# Working Through Mutations in a Minibinder Against an Aldehyde Dehydrogenase

The target is aldehyde dehydrogenase from Beijerinckiaceae; the sequence shown may be one domain of it.

Target sequence: MAEKRVVDEGNQDDMGRILGYYVYADTEIWFEDDKVSRKDGPAVITPDGVERYYVNGKEITVEVRDFFAEHRWNPKKALSTPEKVAAFQEKFCK

Starting binder sequence: EAAYTPKRRMRFIFRVEPSESPEEVIEQLEEFLEEISEFLSPESVEIAKEILSEAIERILRRRARS

Computed backbone of the complex, before any changes:
């Protein structure tokens, strides 16, 4: 776990990335078995709030966003329960 | 040959400090890629480089607009 403790109030959550005059730009990437991949959430999270989904080295972000929309899941919390994760895995990980 | 421990999950975080110049950010990226190359194949390191380069480009563009 890298230290990304920035400092001030101005708190870091999503808005800290936009305010600009100091920007901790943490890009998070997940790998499984030597491939960009995550089966229970986005595999790439960039500081501007973009979440990209990969499974087994293949980016499926658009397909995942369509899947969330078809299920009417809130993209911000789409994979928040085991049932939703299981559905995601059934659709994209088999 | 797949002698690795399958199911190994690794999470890498690349941090850019607010005070770093574009040149310093690029140097940090290169150093980071060397570090993660100890854990990933060259092909996967190239993918990480592409992803991080895109993110860095966006960060640097936003700084330049100030």
């Amino acid at each position: 776990m890298a230290e990304k403790r920035v400092v001030d109030e101005g708190n870091q959550d999503d808005m800290g990335r936009i305010l600009g005059y100091y920007v901790y730009a943490d890009t998070e990437i997940w790998f499984e078995d030597d491939k960009v991949s995550r089966k229970d959430g986005p595999a790439v999270i960039t500081p501007d709030g973009v979440e990209r989904y990969y499974v087994n080295g293949k980016e499926i972000t658009v397909e995942v966003r369509d899947f969330f929309a078809e299920h009417r899941w809130n993209p911000k919390k789409a994979l928040s329960t085991p049932e939703k994760v299981a559905a995601f895995q059934e659709k994209f990980c088999k | 040959e797949a002698a690795y421990t399958p199911k190994r999950r690794m999470r890498f975080i690349f941090r850019v400090e607010p005070s770093e110049s574009p040149e310093e950010v690029i140097e940090q990226l290169e150093e980071f890629l060397e570090e993660i190359s100890e854990f990933l194949s060259p092909e996967s390191v190239e993918i990480a480089k592409e992803i991080l380069s895109e993110a860095i480009e966006r960060i640097l563009r936003r700084r330049a607009r100030s």

The structures and binding effects described here are all computed predictions, and none should be taken as a laboratory finding.

## Glutamate 17 to phenylalanine

The first template is the starting design. Its Glu17 lies in a loop just after the binder's first strand and only grazes the target's Val23 and Tyr24. Could glutamate 17 to phenylalanine give the binder a tighter hold on the target?

Result: Yes, a tighter hold is predicted. Phe17 now rests against the target's Tyr24, although binder Arg9 loses its salt bridge with Glu32 as the pose shifts. A likely reason is that a nonpolar aromatic side chain suits a tyrosine neighbor better than a charged one does. Phe17 joins the template.

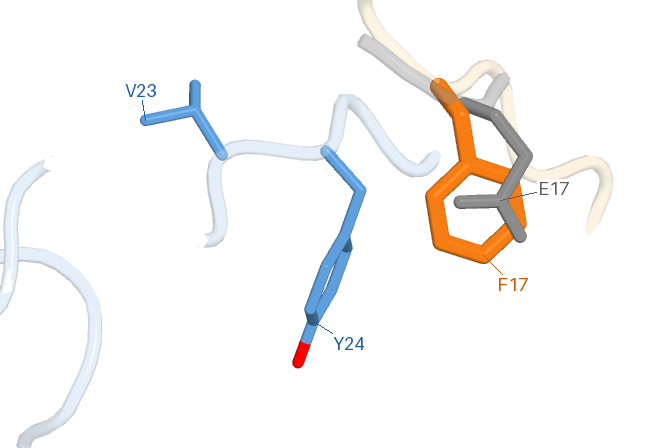
Close-up of glutamate 17 to phenylalanine, with the old side chain in gray, the new one in orange and the target's Val23 and Tyr24 in blue. Throughout, dashed lines are the polar contacts of just the one model drawn; the text follows the consensus of the predictions, so the two can differ.

## Leucine 52 to asparagine

Leu52 sits on the binder's second helix, where its side chain packs against the target's Thr27 and Ile29. Should I expect leucine 52 to asparagine to leave binding to the target intact, or change it?

Result: Change it, for the worse, in the model's view. Asn52 gains a hydrogen bond to Thr27 and still packs there, but its contact with Ile29 is gone. The polar side chain probably makes a poorer partner for isoleucine than leucine did. The template keeps Leu52.

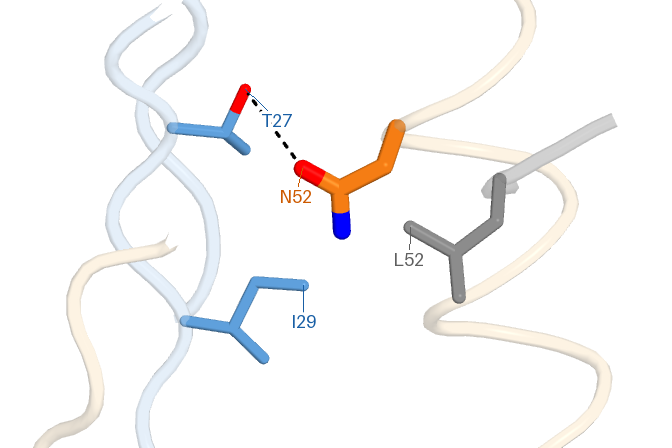
Close-up of leucine 52 to asparagine, with the target's Thr27 and Ile29.

## Methionine 10 to phenylalanine, with glutamate 54 to alanine

Met10, on the first strand, pairs backbone to backbone with the target's Phe31. Glu54, on the second helix, forms a salt bridge with the target's Arg52. With both mutations made together, is binding to the target tightened or loosened?

Result: Loosened, and by a large margin, according to the prediction. Phe10 keeps the backbone pairing and adds packing on Phe31, while Ala54 has no steady target contact. The lost salt bridge may account for some of the drop, but the pair was not separated, so neither mutation can be blamed alone. The template is unchanged.

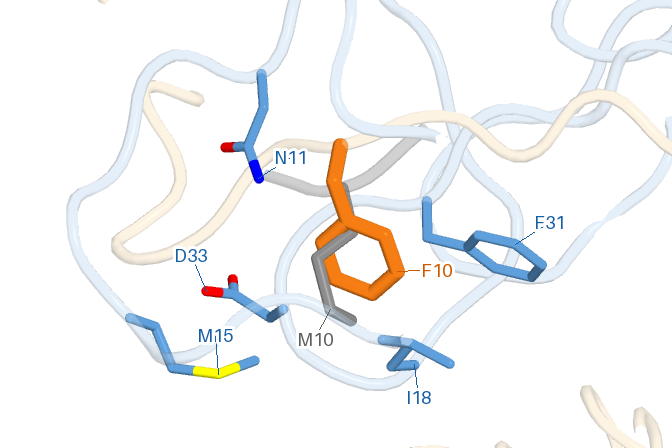
Close-up of methionine 10 to phenylalanine, with the old binder laid onto the new pose and the target's Asn11, Met15, Ile18, Phe31 and Asp33.

## Tyrosine 4 to phenylalanine

Tyr4 lies in the loop leading to the first strand and packs against the target's Gln89. Gain, loss or no change from tyrosine 4 to phenylalanine?

Result: Loss, predicted to be large. Phe4 leaves Gln89 and makes only slight contact with Lys39 and Cys93, and several contacts farther along the strand rearrange. The mutation removes just a hydroxyl group, which had no hydrogen bond to the target in the template, so the contacts do not really explain so large a fall. Tyr4 stays.

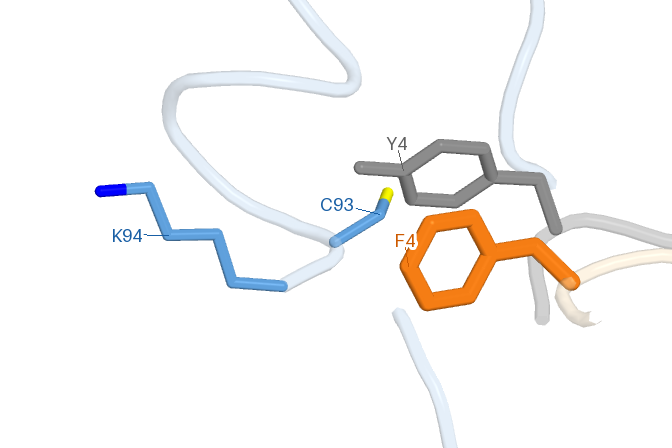
Close-up of tyrosine 4 to phenylalanine, with the old binder laid onto the new pose and the target's Cys93 and Lys94.

## Arginine 11 to glutamate

Arg11, on the first strand, packs against the target's Glu28 and Trp30 and forms a salt bridge with Glu28. Could arginine 11 to glutamate give the binder a tighter hold on the target?

Result: No, a much looser hold is predicted. Glu11 turns up beside the target's Tyr21 instead, with a hydrogen bond to it, and binder residues Ile13 and Arg15 lose contacts as well. The likely cause is charge: a negative side chain cannot replace arginine's attraction to Glu28 and should be repelled by it. This candidate is set aside.

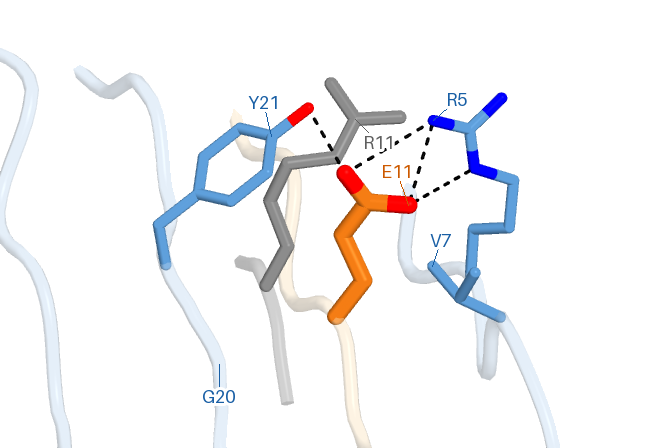
Close-up of arginine 11 to glutamate, with the old binder laid onto the new pose and the target's Arg5, Val7, Gly20 and Tyr21.

## Leucine 52 to alanine

This candidate returns to Leu52 on the second helix, still packed against the target's Thr27 and Ile29. Should I expect leucine 52 to alanine to leave binding to the target intact, or change it?

Result: Change it, for the worse, and the predicted drop is large. Ala52 has no steady contact with the target, and binder Phe14 loses its backbone pairing with Thr27. Alanine is probably too small to fill the space leucine occupied. Leu52 remains in the template.

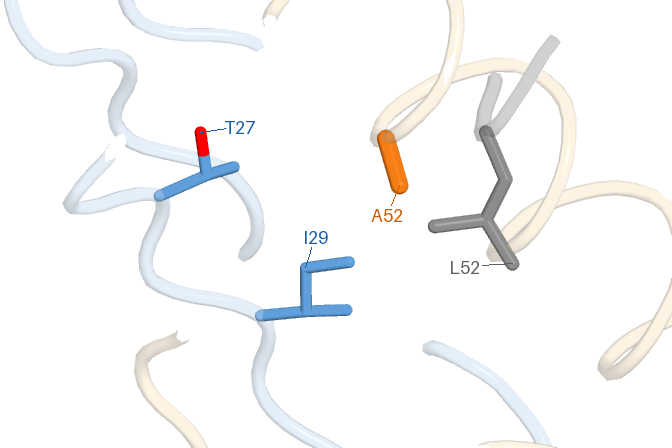
Close-up of leucine 52 to alanine, with the target's Thr27 and Ile29.

## Arginine 15 to lysine, with serine 44 to lysine

Arg15, near the end of the first strand, packs on the target's Tyr24 and Asp26 and forms a salt bridge with Asp26. Ser44, on the second helix, hydrogen-bonds to the backbone of the target's Asp34. With both mutated to lysine, is binding to the target tightened or loosened?

Result: Loosened, by a wide margin in the prediction. Lys44 gains a salt bridge with Asp34 and packs on Phe31, but Lys15 now sits against Tyr22, without the Asp26 salt bridge, and the binder adopts a different pose. Losing that bridge may matter, though the two mutations cannot be told apart here. Neither is kept.

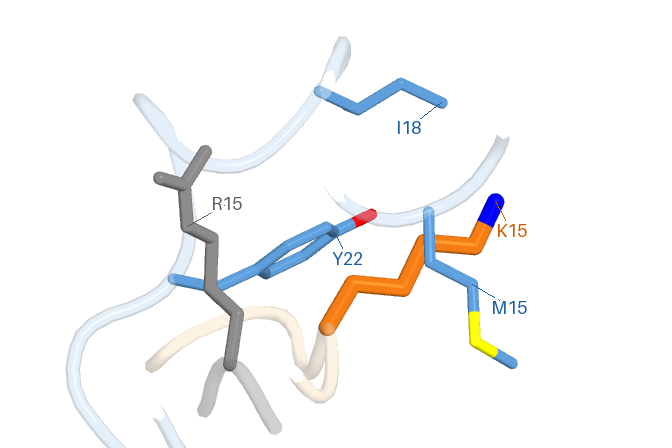
Close-up of arginine 15 to lysine, with the old binder laid onto the new pose and the target's Met15, Ile18 and Tyr22.

## Phenylalanine 14 to leucine

Phe14 is a first-strand residue whose backbone pairs with that of the target's Thr27. Its side chain has no listed target contact. Gain, loss or no change from phenylalanine 14 to leucine?

Result: Loss, and a large one by prediction. The backbone of Leu14 pairs with Tyr24 instead of Thr27, and Arg15 gives up its packing on Tyr24 and Asp26. The strand has evidently settled differently against the target; why the smaller, non-aromatic side chain should cause this is not clear from the contacts. Phe14 is retained.

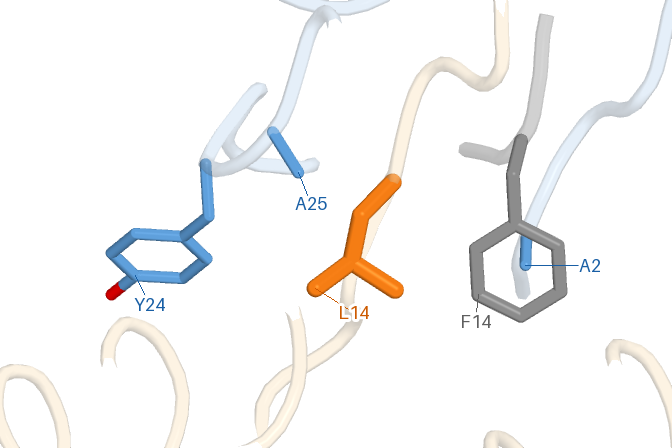
Close-up of phenylalanine 14 to leucine, with the old binder laid onto the new pose and the target's Ala2, Tyr24 and Ala25.

## Lysine 7 to valine

Lys7 lies in the loop before the first strand, where its backbone hydrogen-bonds to the target's Asp33. Could lysine 7 to valine give the binder a tighter hold on the target?

Result: No, a looser hold is predicted. Val7 loses that hydrogen bond and merely brushes Asp33, and Ile13 loses its packing on Glu28. Removing a positive charge near an acidic residue probably does not help. The template goes on with Lys7.

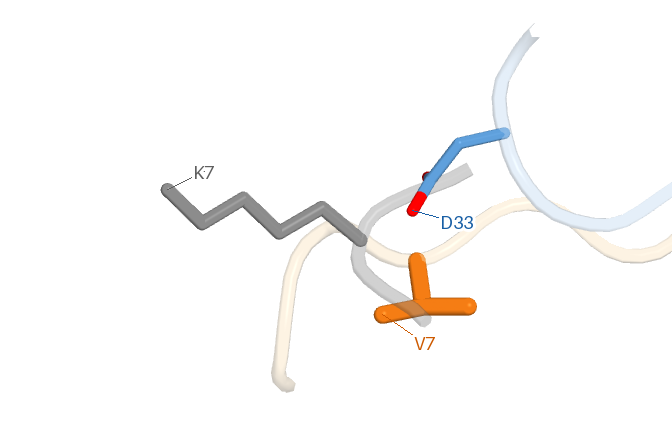
Close-up of lysine 7 to valine, with the target's Asp33.

## Isoleucine 51 to valine

Ile51, on the second helix, packs against three target residues: Ile29, Val44 and Tyr54. Should I expect isoleucine 51 to valine to leave binding to the target intact, or change it?

Result: Change it, for the worse, the model predicts. Val51 still meets Ile29 and Val44 but no longer reaches Tyr54. Valine is one carbon smaller, which plausibly explains the lost contact. Ile51 stays in place.

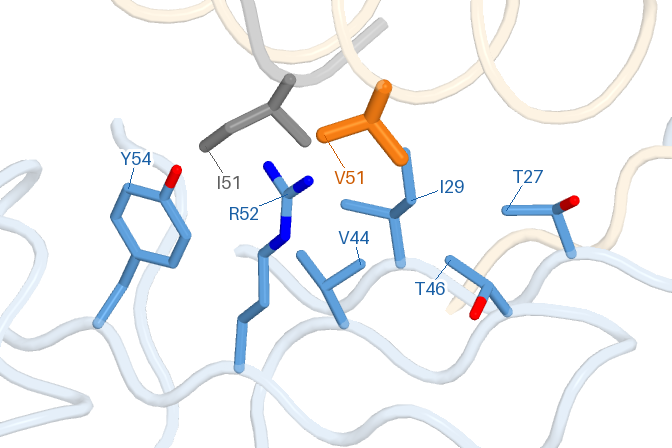
Close-up of isoleucine 51 to valine, with the target's Thr27, Ile29, Val44, Thr46, Arg52 and Tyr54.

## Leucine 40 to valine, with serine 66 to glutamine

Leu40, in the loop before the second helix, packs on the target's Phe31 and Asp34. Ser66, the binder's last residue, has no steady target contact. With both mutations made together, is binding to the target tightened or loosened?

Result: Tightened, by the look of the prediction. Val40 keeps both of leucine's contacts, and Gln66 still touches nothing steadily. Elsewhere, Arg9 gains a salt bridge with Glu32, and Ser44 packs on Phe31. The extra charge pairing may contribute, but how the mutations bring it about is unclear, and neither can be credited alone. Both enter the template.

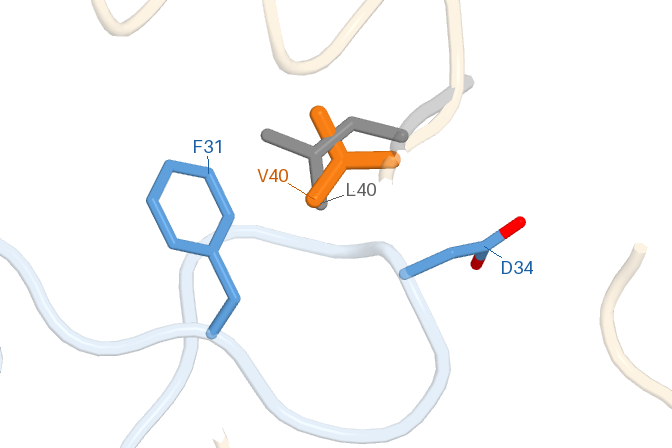
Close-up of leucine 40 to valine, with the old binder laid onto the new pose and the target's Phe31 and Asp34.

## Tyrosine 4 to leucine

In the current template, Tyr4 has moved off Gln89 and only skims the target's Asp33. Gain, loss or no change from tyrosine 4 to leucine?

Result: No change of note is predicted. Leu4 packs on the target's Cys93, a contact tyrosine was not making. With so little resting on Tyr4 in this pose, there was probably not much to lose, and the new nonpolar contact adds nothing visible. The template keeps tyrosine.

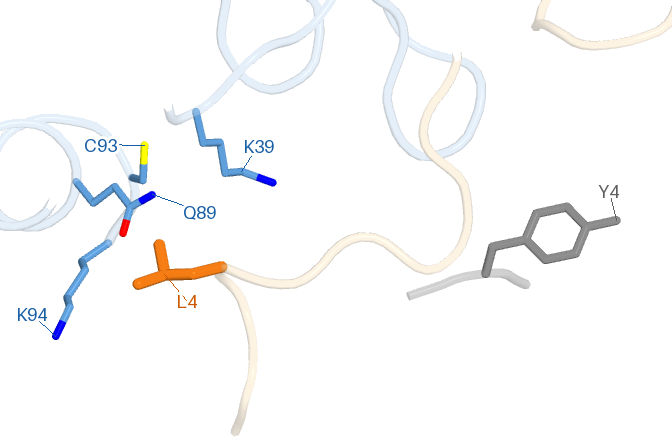
Close-up of tyrosine 4 to leucine, with the old binder laid onto the new pose and the target's Lys39, Gln89, Cys93 and Lys94.

## Tyrosine 4 to arginine

The same loop residue, still only skimming Asp33, is now exchanged for a long, positively charged one. Could tyrosine 4 to arginine give the binder a tighter hold on the target?

Result: No, the predicted hold stays similar. Arg4 finds no steady target contact. Arg9 loses its salt bridge with Glu32, and Lys7 comes near the target's Lys39, a like charge. Those changes look unfavorable, so the contacts do not explain why the prediction barely moves. Tyr4 is kept again.

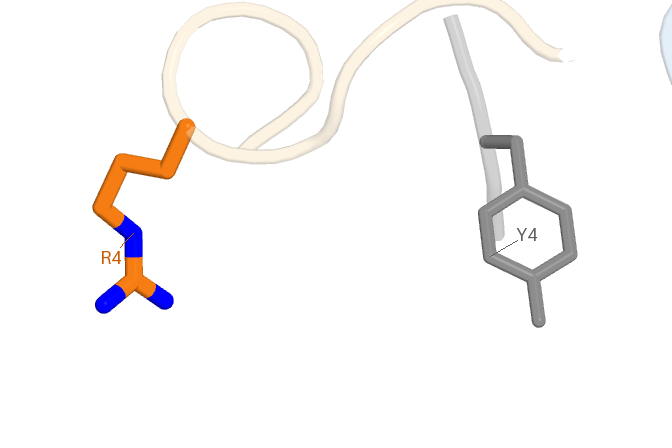
Close-up of tyrosine 4 to arginine, with the old binder laid onto the new pose and no target residue close enough to be drawn.

## Glutamate 1 to asparagine

Glu1, the binder's first residue, sits in a loop and has no steady target contact. Should I expect glutamate 1 to asparagine to leave binding to the target intact, or change it?

Result: Change it, for the better, according to the model. Asn1 itself just touches the target's Gln89, while nearby Tyr4 gains a hydrogen bond to Glu90. Swapping a negative side chain for a neutral one may ease repulsion at this acidic spot. Asn1 is carried forward.

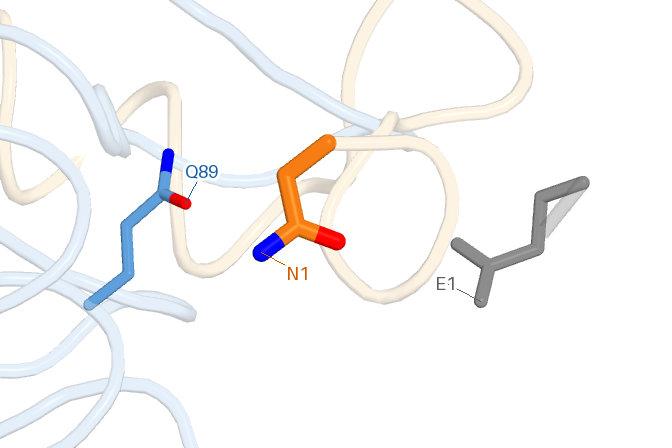
Close-up of glutamate 1 to asparagine, with the old binder laid onto the new pose and the target's Gln89.

## Phenylalanine 17 to proline, with serine 44 to alanine

Phe17 packs on the target's Tyr24. Ser44 packs on Phe31 and hydrogen-bonds to the backbone of Asp34. With both mutations made together, is binding to the target tightened or loosened?

Result: Seemingly neither, in the prediction. Pro17 still packs on Tyr24; Ala44 gives up the hydrogen bond but packs on Phe31 and Lys35. Retained nonpolar contact may be enough at both places, though opposite effects could also be cancelling. The template stands.

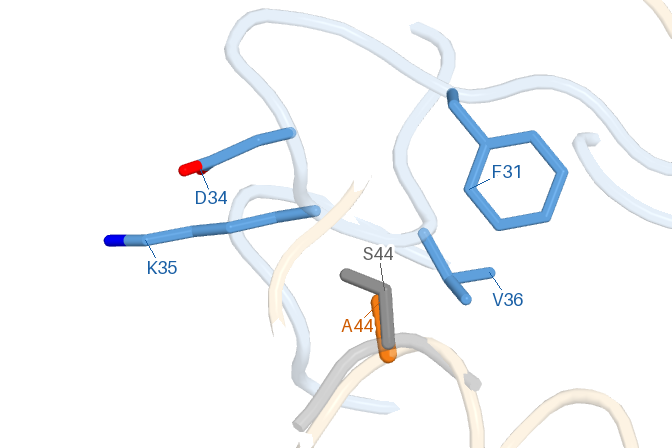
Close-up of serine 44 to alanine, with the target's Phe31, Asp34, Lys35 and Val36.

## Phenylalanine 12 to methionine

Phe12, on the first strand, pairs backbone to backbone with the target's Ile29 and packs its side chain on Phe31. Gain, loss or no change from phenylalanine 12 to methionine?

Result: No change is predicted. Met12 keeps both contacts. Arg8 loses a salt bridge with Asp34 but gains a hydrogen bond to the backbone of Asp33. Methionine is also large and nonpolar, which probably lets it stand in for phenylalanine. The template keeps Phe12.

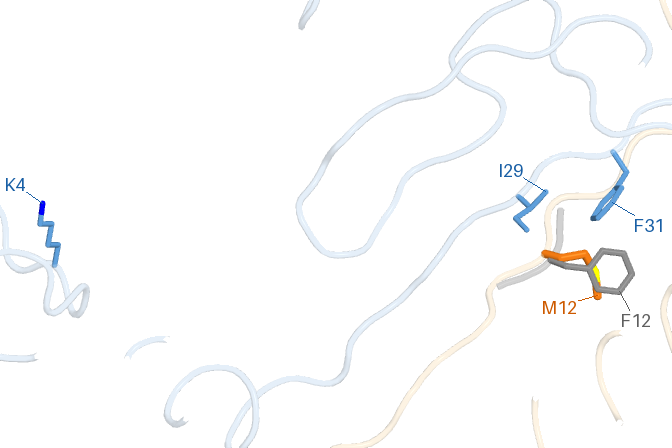
Close-up of phenylalanine 12 to methionine, with the target's Lys4, Ile29 and Phe31.

## The final design

The best design is the template that gained Asn1. It differs from the starting binder by Asn1, Phe17, Val40 and Gln66, and is predicted to bind far better.

Final binder sequence: NAAYTPKRRMRFIFRVFPSESPEEVIEQLEEFLEEISEFVSPESVEIAKEILSEAIERILRRRARQ

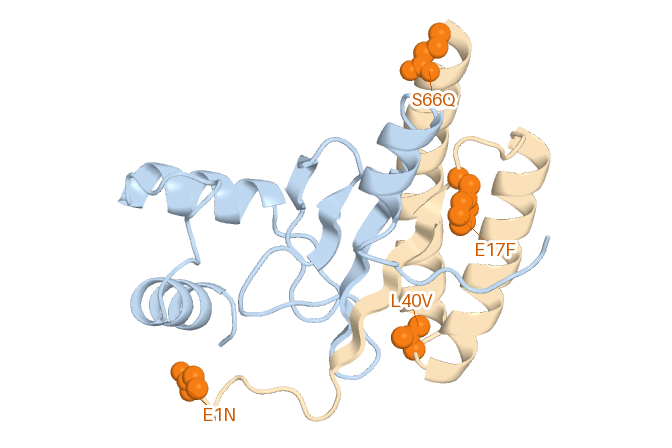
The whole final complex, with the target in pale blue, the binder in pale orange and the side chains that differ from the start as orange spheres.

## What this target wants from a binder

The predictions favor a binder strand paired along the target's strand from Ala25 to Phe31, with a helix packed alongside. On the strand, position 11 wants a positive side chain facing Glu28; reversing its charge is predicted to be very costly. Position 12 accepts phenylalanine or methionine, both large and nonpolar. Position 14 favors phenylalanine over leucine. Arg15 pairs with Asp26 and looks worth keeping, though its only replacement was tested alongside another mutation.

On the helix, position 52 wants a bulky nonpolar side chain against Thr27 and Ile29, since both asparagine and alanine fare worse. Position 51 favors isoleucine, long enough to reach Tyr54. Glu54 pairs with Arg52, but its importance was never isolated.

In the loops, lysine is favored over valine at position 7, near Asp33. Position 17 prefers phenylalanine to glutamate beside Tyr24, and proline may also serve. Position 4 is less settled: phenylalanine is predicted to be much worse in an earlier template, while leucine and arginine change little in a later one. At position 1, neutral asparagine is favored over glutamate. Valine at 40 and glutamine at 66 are favored only as a pair.

What to avoid, then, is negative charge facing Glu28, and small or polar replacements where the helix meets Thr27 and Ile29.